The target was a DUF5082 family protein from Priestia.

Target sequence: MFDELLVKMLTNNVSHLEEEMALNNKKIMQLQSAHDEISLEQEELMNNANLVNNPQLSSESWAGKYATEFSENRSKLEHAFKEIGNNQVEKVLQTIETKITYLQNQNRSLGESISSVNNRINQLNIEKE

Starting nanobody, numbered sequentially along the chain: QVQLQESGGGLVQAGGSLRLTCALSERDDRLKALGWFRQPPGKEREFVASLNTLDGSLHYTDSVKGRFTISRDNAENTLYLQMNSLKTEDTAVYYCAAARGLNTTDVSLMRYWGQGTQVTVSS

The two are predicted to dock like this:
Amino acid sequence: MFDELLVKMLTNNVSHLEEEMALNNKKIMQLQSAHDEISLEQEELMNNANLVNNPQLSSESWAGKYATEFSENRSKLEHAFKEIGNNQVEKVLQTIETKITYLQNQNRSLGESISSVNNRINQLNIEKE
Amino acid sequence: QVQLQESGGGLVQAGGSLRLTCALSERDDRLKALGWFRQPPGKEREFVASLNTLDGSLHYTDSVKGRFTISRDNAENTLYLQMNSLKTEDTAVYYCAAARGLNTTDVSLMRYWGQGTQVTVSS
């Protein structure tokens, strides 16, 4: 009677831990997919920054002062594109990576707990025999 | 931009061994997916083995488990594939590949590719 209630309680605890691991695995898969998509879009953003430099100017096509100012403004825009792509997106990617690592560490701890509880259940069942 | 160059391919008897080497032209810590893919004669390129650099996990296609080992040397920026107990079915052009994403097994998600090295396993 009392041992049967203990085994039932421990079995329910294992089921809860397994459900938590399954939820974490789903979150990890979603975060991995988001990381893959964001990494691809970062490459496309950097390619669009290269388009800002077209068409090229020559000093012979413009009065020299105006060509210089135009080139400086294009350089500032290119720098801003690179800064957005490299700094802001990298921070998002690092945040995703940190969350994935956190969830993986949680699952390792849950797995150790499940093994411990299952060992206790097996020992109780052996003692009943 | 990183460039990949494979070496170590060749002709080997069934049951033999080869070690493939992939040199990466520069260190890029953003490359999270590193792997080996192969194209058998008349077939599409397929996944062989990979390394996720975020968590260190390794993946192998079922047909090579226990026979092939992927590894890398960060100091030399080099990826290896040790191939043991080779079979005629392992005959293919072998490619080193890399990506910034975390998926290491999907051919379509690899962004950087080497030129390939031929591995031929004779009976």

All structures and binding changes described here were computed, and none was measured in the lab.

## Step 1: K32Y and L109I

The K32Y/L109I variant's predicted affinity was far lower than that of the starting design, which remained the current lead. K32 in CDR1 had formed a salt bridge with target E97, while L109 in CDR3 had only grazed target D36. The variant could not be placed reliably on the target. Losing the positive charge was a plausible cause, but the edits were not separated.

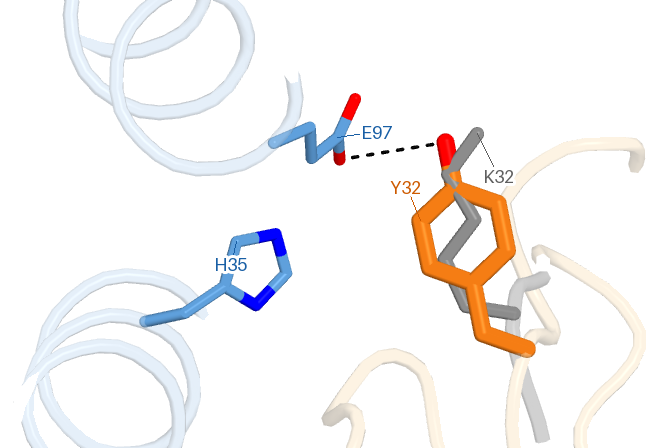
K32Y near target H35 and E97, with the old side chain in gray, the new one in orange and target residues in blue. The close-ups each come from a single predicted structure, whose polar contacts are dashed; the text counts only contacts that most of the models share.

## Step 2: L109R

Carrying L109R, the binder was essentially unchanged in predicted binding, and the edit was not kept. Arginine could in principle pair with target D36, but here it only brushed that residue, as leucine had.

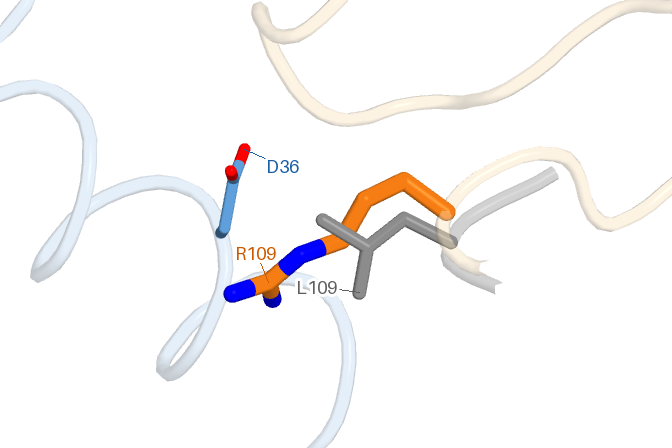
L109R beside target D36.

## Step 3: R30N and D55H

The binder with R30N and D55H fell far short of the current lead in modelled binding and was dropped. R30 in CDR1 had rested against target E90 in a salt bridge, and D55 in CDR2 had hydrogen-bonded to target Q104. No dependable pose emerged, so the fate of those contacts was unknown.

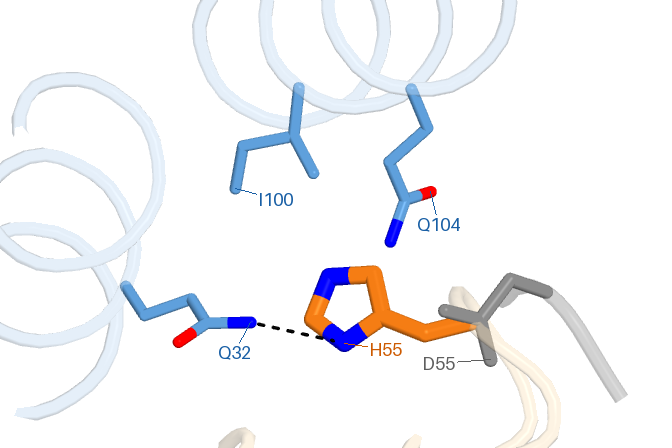
D55H with target Q32, I100 and Q104.

## Step 4: T53S, N103Y and V107P

With T53S, N103Y and V107P, computed affinity was lower than the current lead's, and none was kept. Of the original residues, only N103 in CDR3 had engaged the target steadily, through a backbone hydrogen bond to D36. The bulky ring or rigid proline may have disturbed CDR3, but the pose was too uncertain to tell.

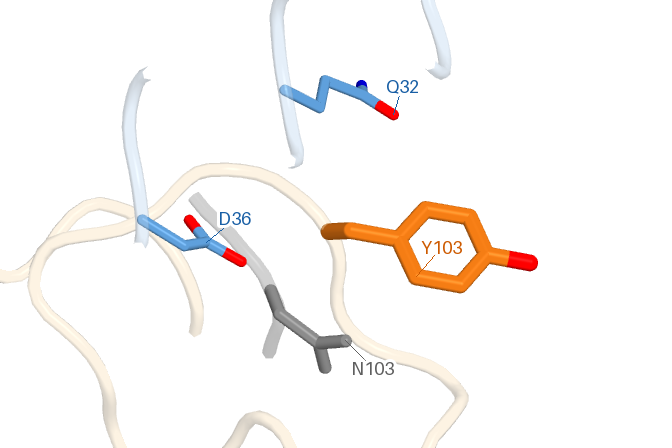
N103Y with target Q32 and D36.

## Step 5: K32Y and L54Y

Carrying K32Y and L54Y, the binder was severely impaired in predicted binding and was set aside. Both original residues had met target E97, K32 through its charge and L54 in CDR2 through packing. Again there was no trustworthy pose. A second large loss involving K32Y suggested that the salt bridge mattered, although that edit was never tested alone.

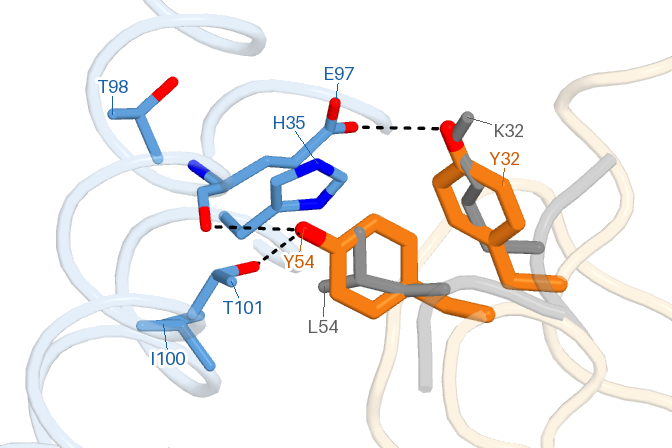
L54Y and K32Y with target H35, E97, T98, I100 and T101.

## Step 6: K32R

The binder with K32R was predicted to outbind the starting design and became the current lead. Arginine preserved the salt bridge to target E97 and also packed against it. Binder R30 gained a bridge to E97 too, while R111 lost its bridge to target E43. Arginine's longer reach and broad charged group probably suited E97 better than lysine's small tip.

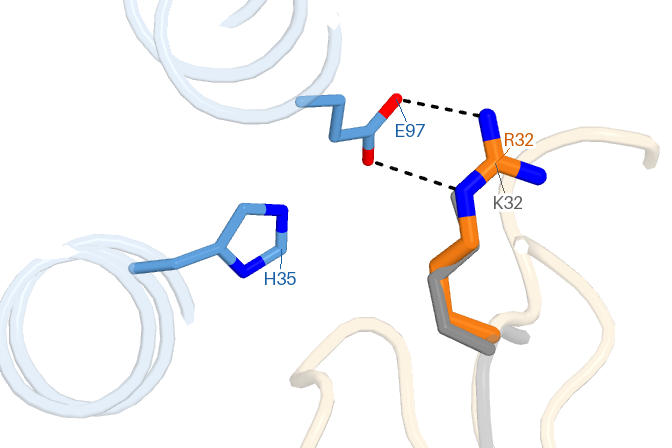
K32R with target H35 and E97.

## Step 7: D55L and G101L

The D55L/G101L variant's expected affinity was higher than the current lead's, and both edits were carried forward. Where D55 had offered only a hydrogen bond to target Q104, L55 lay against Q32, I100 and Q104 and made a backbone hydrogen bond to Q104. In CDR3, G101 had scarcely reached the target, whereas L101 covered D36 and L40.

Binder N52 also gained a hydrogen bond to target Q32, L54 reached target I100, and R100 formed a backbone hydrogen bond to target S39. The leucines probably helped by burying more helical surface, though their shares could not be separated.

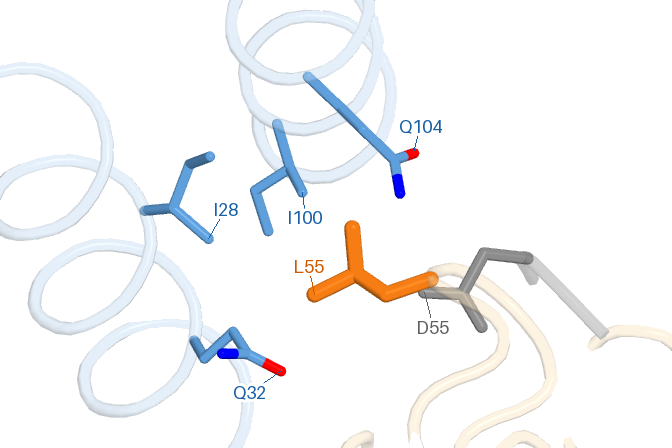
D55L with target I28, Q32, I100 and Q104.

## Step 8: L109R

Carrying L109R in this new background, the binder was about level with the current lead in predicted binding, and the edit was not adopted. L109 had skimmed target L40, and arginine made only glancing contact with D36 and L40. Binder R100 gained packing and a salt bridge with target E43, to no evident benefit.

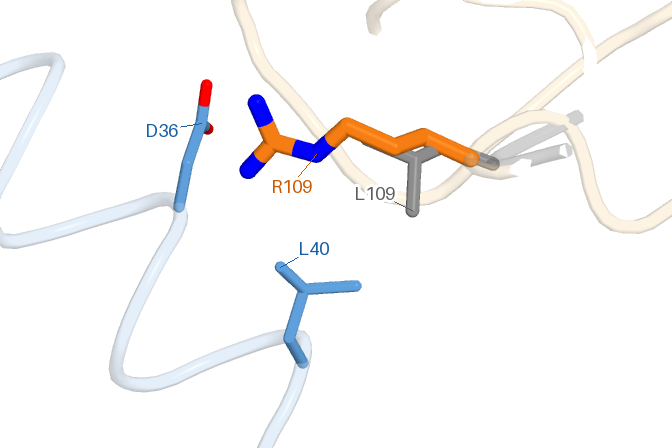
L109R with target D36 and L40.

## Step 9: L101R

The binder with L101R greatly underperformed the current lead in modelled binding, so leucine stayed. Arginine still lay against target D36, but formed no salt bridge and gave up L40. The hydrogen bonds from binder N52 to target Q32 and from L55 to target Q104 also disappeared. Despite the nearby acid, this position appeared to need nonpolar contact with L40.

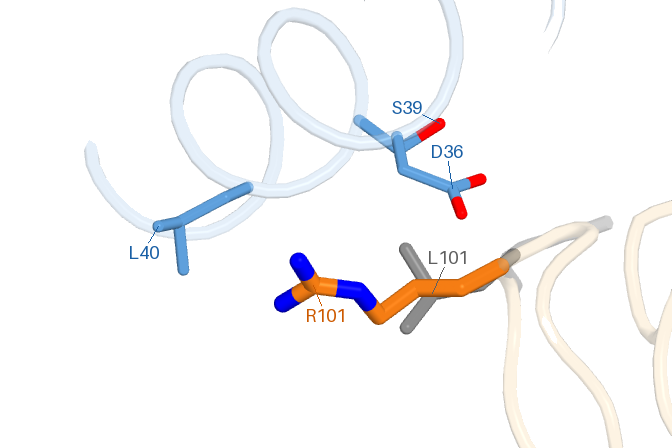
L101R with target D36, S39 and L40.

## Step 10: T53L, N103L and L109R

With T53L, N103L and L109R, predicted affinity rose, and this variant became the current lead. L103 retained the backbone hydrogen bond to target D36 and added packing against M29, Q32 and S33. R109 now formed a salt bridge with target D36, while L53, like the threonine before it, made no lasting contact. Binder R32 and L54 picked up packing on target E97 and T101, respectively, and R100 lost its bond to target S39.

Since L109R alone had twice been neutral, the gain plausibly came from the new L103 surface or from the edits acting together.

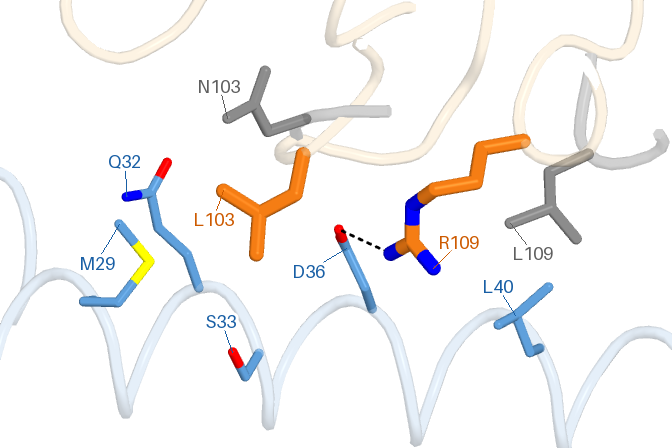
N103L and L109R with target M29, Q32, S33, D36 and L40.

## Step 11: R30N, L55Y and R100L

Carrying R30N, L55Y and R100L, the binder was much weaker than the current lead in computed binding and was discarded. By now R30 had no stable target contact, and R100 only grazed target H35 and S39; neither replacement engaged. Y55 still packed against target I100 and Q104 but lost the backbone hydrogen bond. Binder N52 also lost target Q32, and L54 lost target T101. The larger ring may have displaced CDR2, although removing two positive charges could also have hurt against this acidic site.

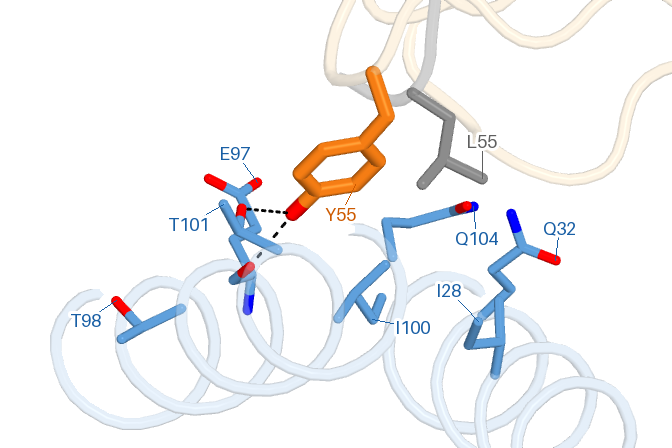
L55Y amid target residues including Q32, I100, T101 and Q104.

## Step 12: L102Y and R109N

The binder with L102Y and R109N was predicted to trail the current lead by a wide margin and was not kept. In CDR3, Y102 preserved leucine's packing on target Q32 and H35 and its backbone bond to D36, and added packing and a hydrogen bond with E97. However, N109 lost the salt bridge to target D36, and binder R32 and L54 stopped packing on target E97 and T101, respectively. The missing bridge, crowding near E97, or both could have been responsible.

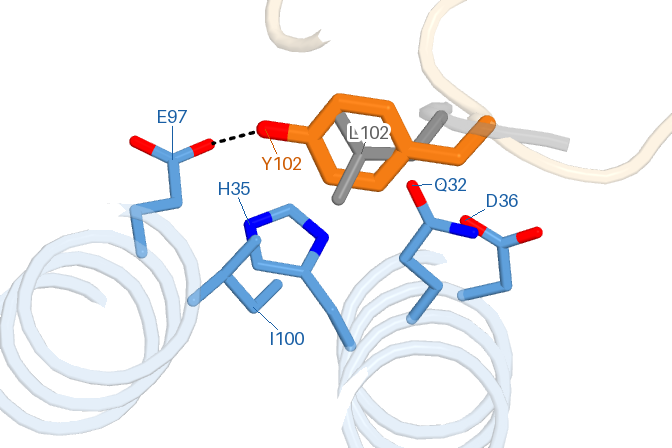
L102Y with target Q32, H35, D36, E97 and I100.

## Step 13: N52G, L55D and L102F

The N52G/L55D/L102F variant's modelled affinity was far below that of the current lead, which stood. G52 lost the hydrogen bond to target Q32, and D55 hydrogen-bonded to target Q104 without leucine's packing. F102 extended onto target E97 and I100, while binder L54 lost those same residues and T101. The ring may have competed with L54 for space, but the CDR2 edits were equally plausible causes.

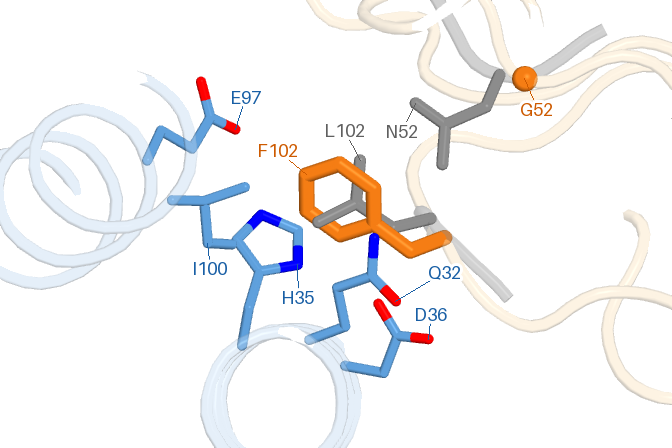
L102F and N52G with target Q32, H35, D36, E97 and I100.

## Step 14: R30K and L101N

Carrying R30K and L101N, the binder was impaired in predicted binding, and neither edit was retained. K30 made only marginal contact with target E90. N101 stayed against target D36 but exchanged L40 packing for a hydrogen bond to S39, and binder R109 lost its salt bridge. As in step 9, a polar side chain seemed a poor substitute for leucine beside target L40.

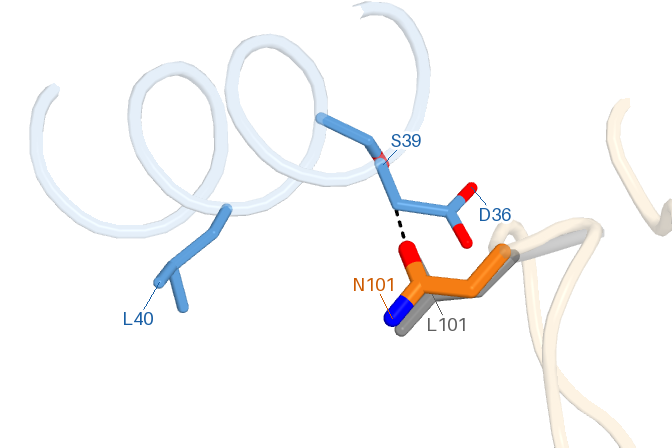
L101N with target D36, S39 and L40.

## Step 15: L55F, R100H and L102V

The binder with L55F, R100H and L102V was expected to bind far more weakly than the current lead and was dropped. F55 added contact with target T101 but lost the backbone bond to Q104. The shorter V102 no longer reached target H35, and H100 remained as peripheral as arginine. Binder N52 lost target Q32, and L54 lost target I100 and T101. The resemblance to step 11 suggested that rings at position 55 unsettled CDR2, though neither step isolated the effect.

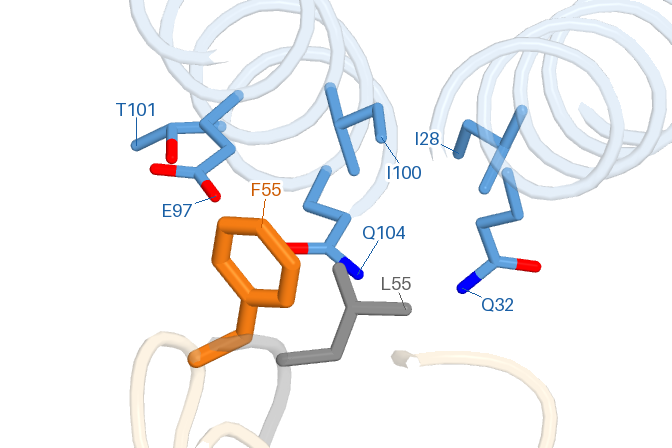
L55F with target I28, Q32, E97, I100, T101 and Q104.

## Step 16: R30V, L103H and R109H

With R30V, L103H and R109H, computed affinity was lower, and the current lead stayed. H103 held the backbone bond to target D36 but shed the packing on M29, Q32 and S33. H109, probably mostly uncharged, rested on target L40 instead of bridging to D36. Binder L54 lost target T101, and position 30 remained unengaged. The CDR3 edits were therefore the likelier causes.

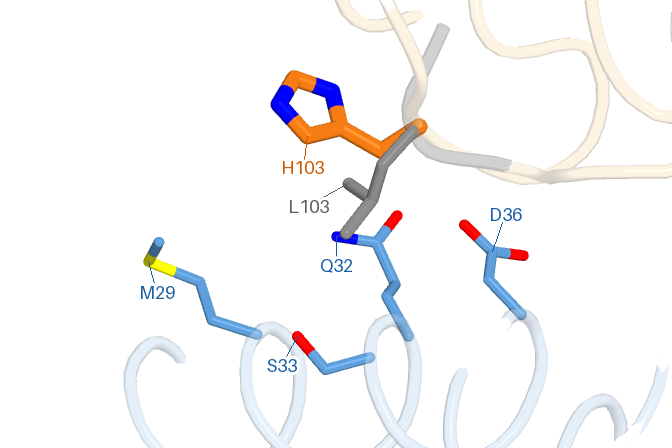
L103H with target M29, Q32, S33 and D36.

## Step 17: L55D, L101G and L103R

Carrying L55D, L101G and L103R, the binder was greatly impaired in modelled binding and was rejected. Reversing step 7 removed the leucine packing on target I100, Q104, D36 and L40. Binder N52 also lost target Q32, and L54 lost target I100 and T101. R103 packed on target S33 and D36 and gained a salt bridge to D36, but left M29 and Q32. That bridge and new hydrogen bonds from binder R100 and Y112 to target S39 and E43 apparently could not replace the lost packing.

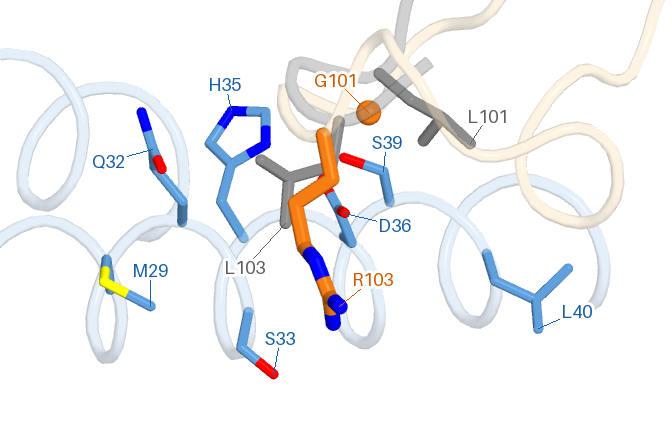
L103R and L101G with target M29, Q32, S33, H35, D36, S39 and L40.

## Step 18: N52Y

The binder with N52Y underperformed the current lead in predicted binding, so asparagine stayed. Tyrosine lost the hydrogen bond to target Q32 and found no stable contact of its own. Binder L54 lost target T101, L55 lost its backbone bond to target Q104, and L103 lost target M29. The small polar residue thus seemed to help seat both CDR2 and CDR3.

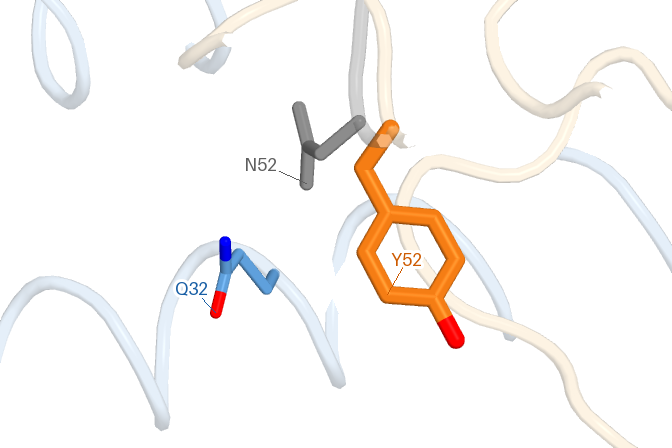
N52Y beside target Q32.

## The final design and what the predictions favored

The best design came from step 10 and carried K32R, T53L, D55L, G101L, N103L and L109R. It was predicted to bind far better than the starting nanobody, with a confidently modelled interface.

Final sequence: QVQLQESGGGLVQAGGSLRLTCALSERDDRLRALGWFRQPPGKEREFVASLNLLLGSLHYTDSVKGRFTISRDNAENTLYLQMNSLKTEDTAVYYCAAARLLLTTDVSRMRYWGQGTQVTVSS

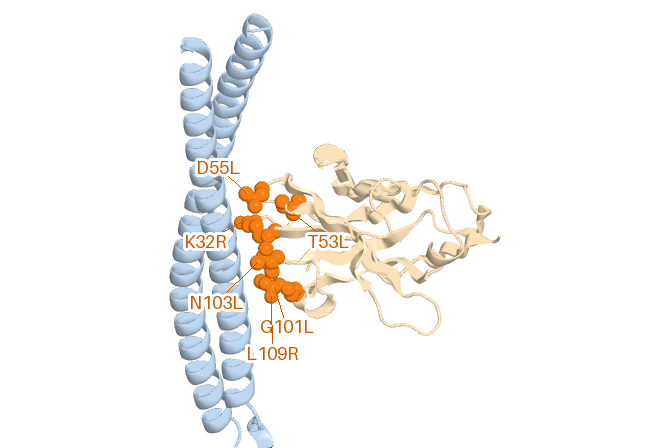
The final complex, with the target in pale blue, the binder in pale orange and side chains that differ from the start as orange spheres.

The predictions favored a patch of leucines laid across the target's helices. In CDR2, L54 covered target E97, I100 and T101, and L55 covered target I100 and Q104. In CDR3, L101 met target D36 and L40, L102 met target Q32 and H35, and L103 met target M29, Q32 and S33. Hydrogen bonds appeared to position this patch: from binder N52 to target Q32, and backbone bonds linking L55 to target Q104 and L102 and L103 to target D36.

Around the patch, the favored design paired arginines with acids: binder R32 with target E97, R109 with target D36, and R111, its bridge restored, with target E43. Only R32 had shown a predicted benefit on its own.

The predictions argued against polar or charged residues at binder position 101 and tyrosine at 52. Less directly, from combined edits, they disfavored tyrosine at 32, aromatic rings at 54, 55 and 102, aspartate at 55, valine at 102, and polar replacements at 103. Extra hydrogen bonds or salt bridges did not improve predicted binding when they came at the expense of leucine packing.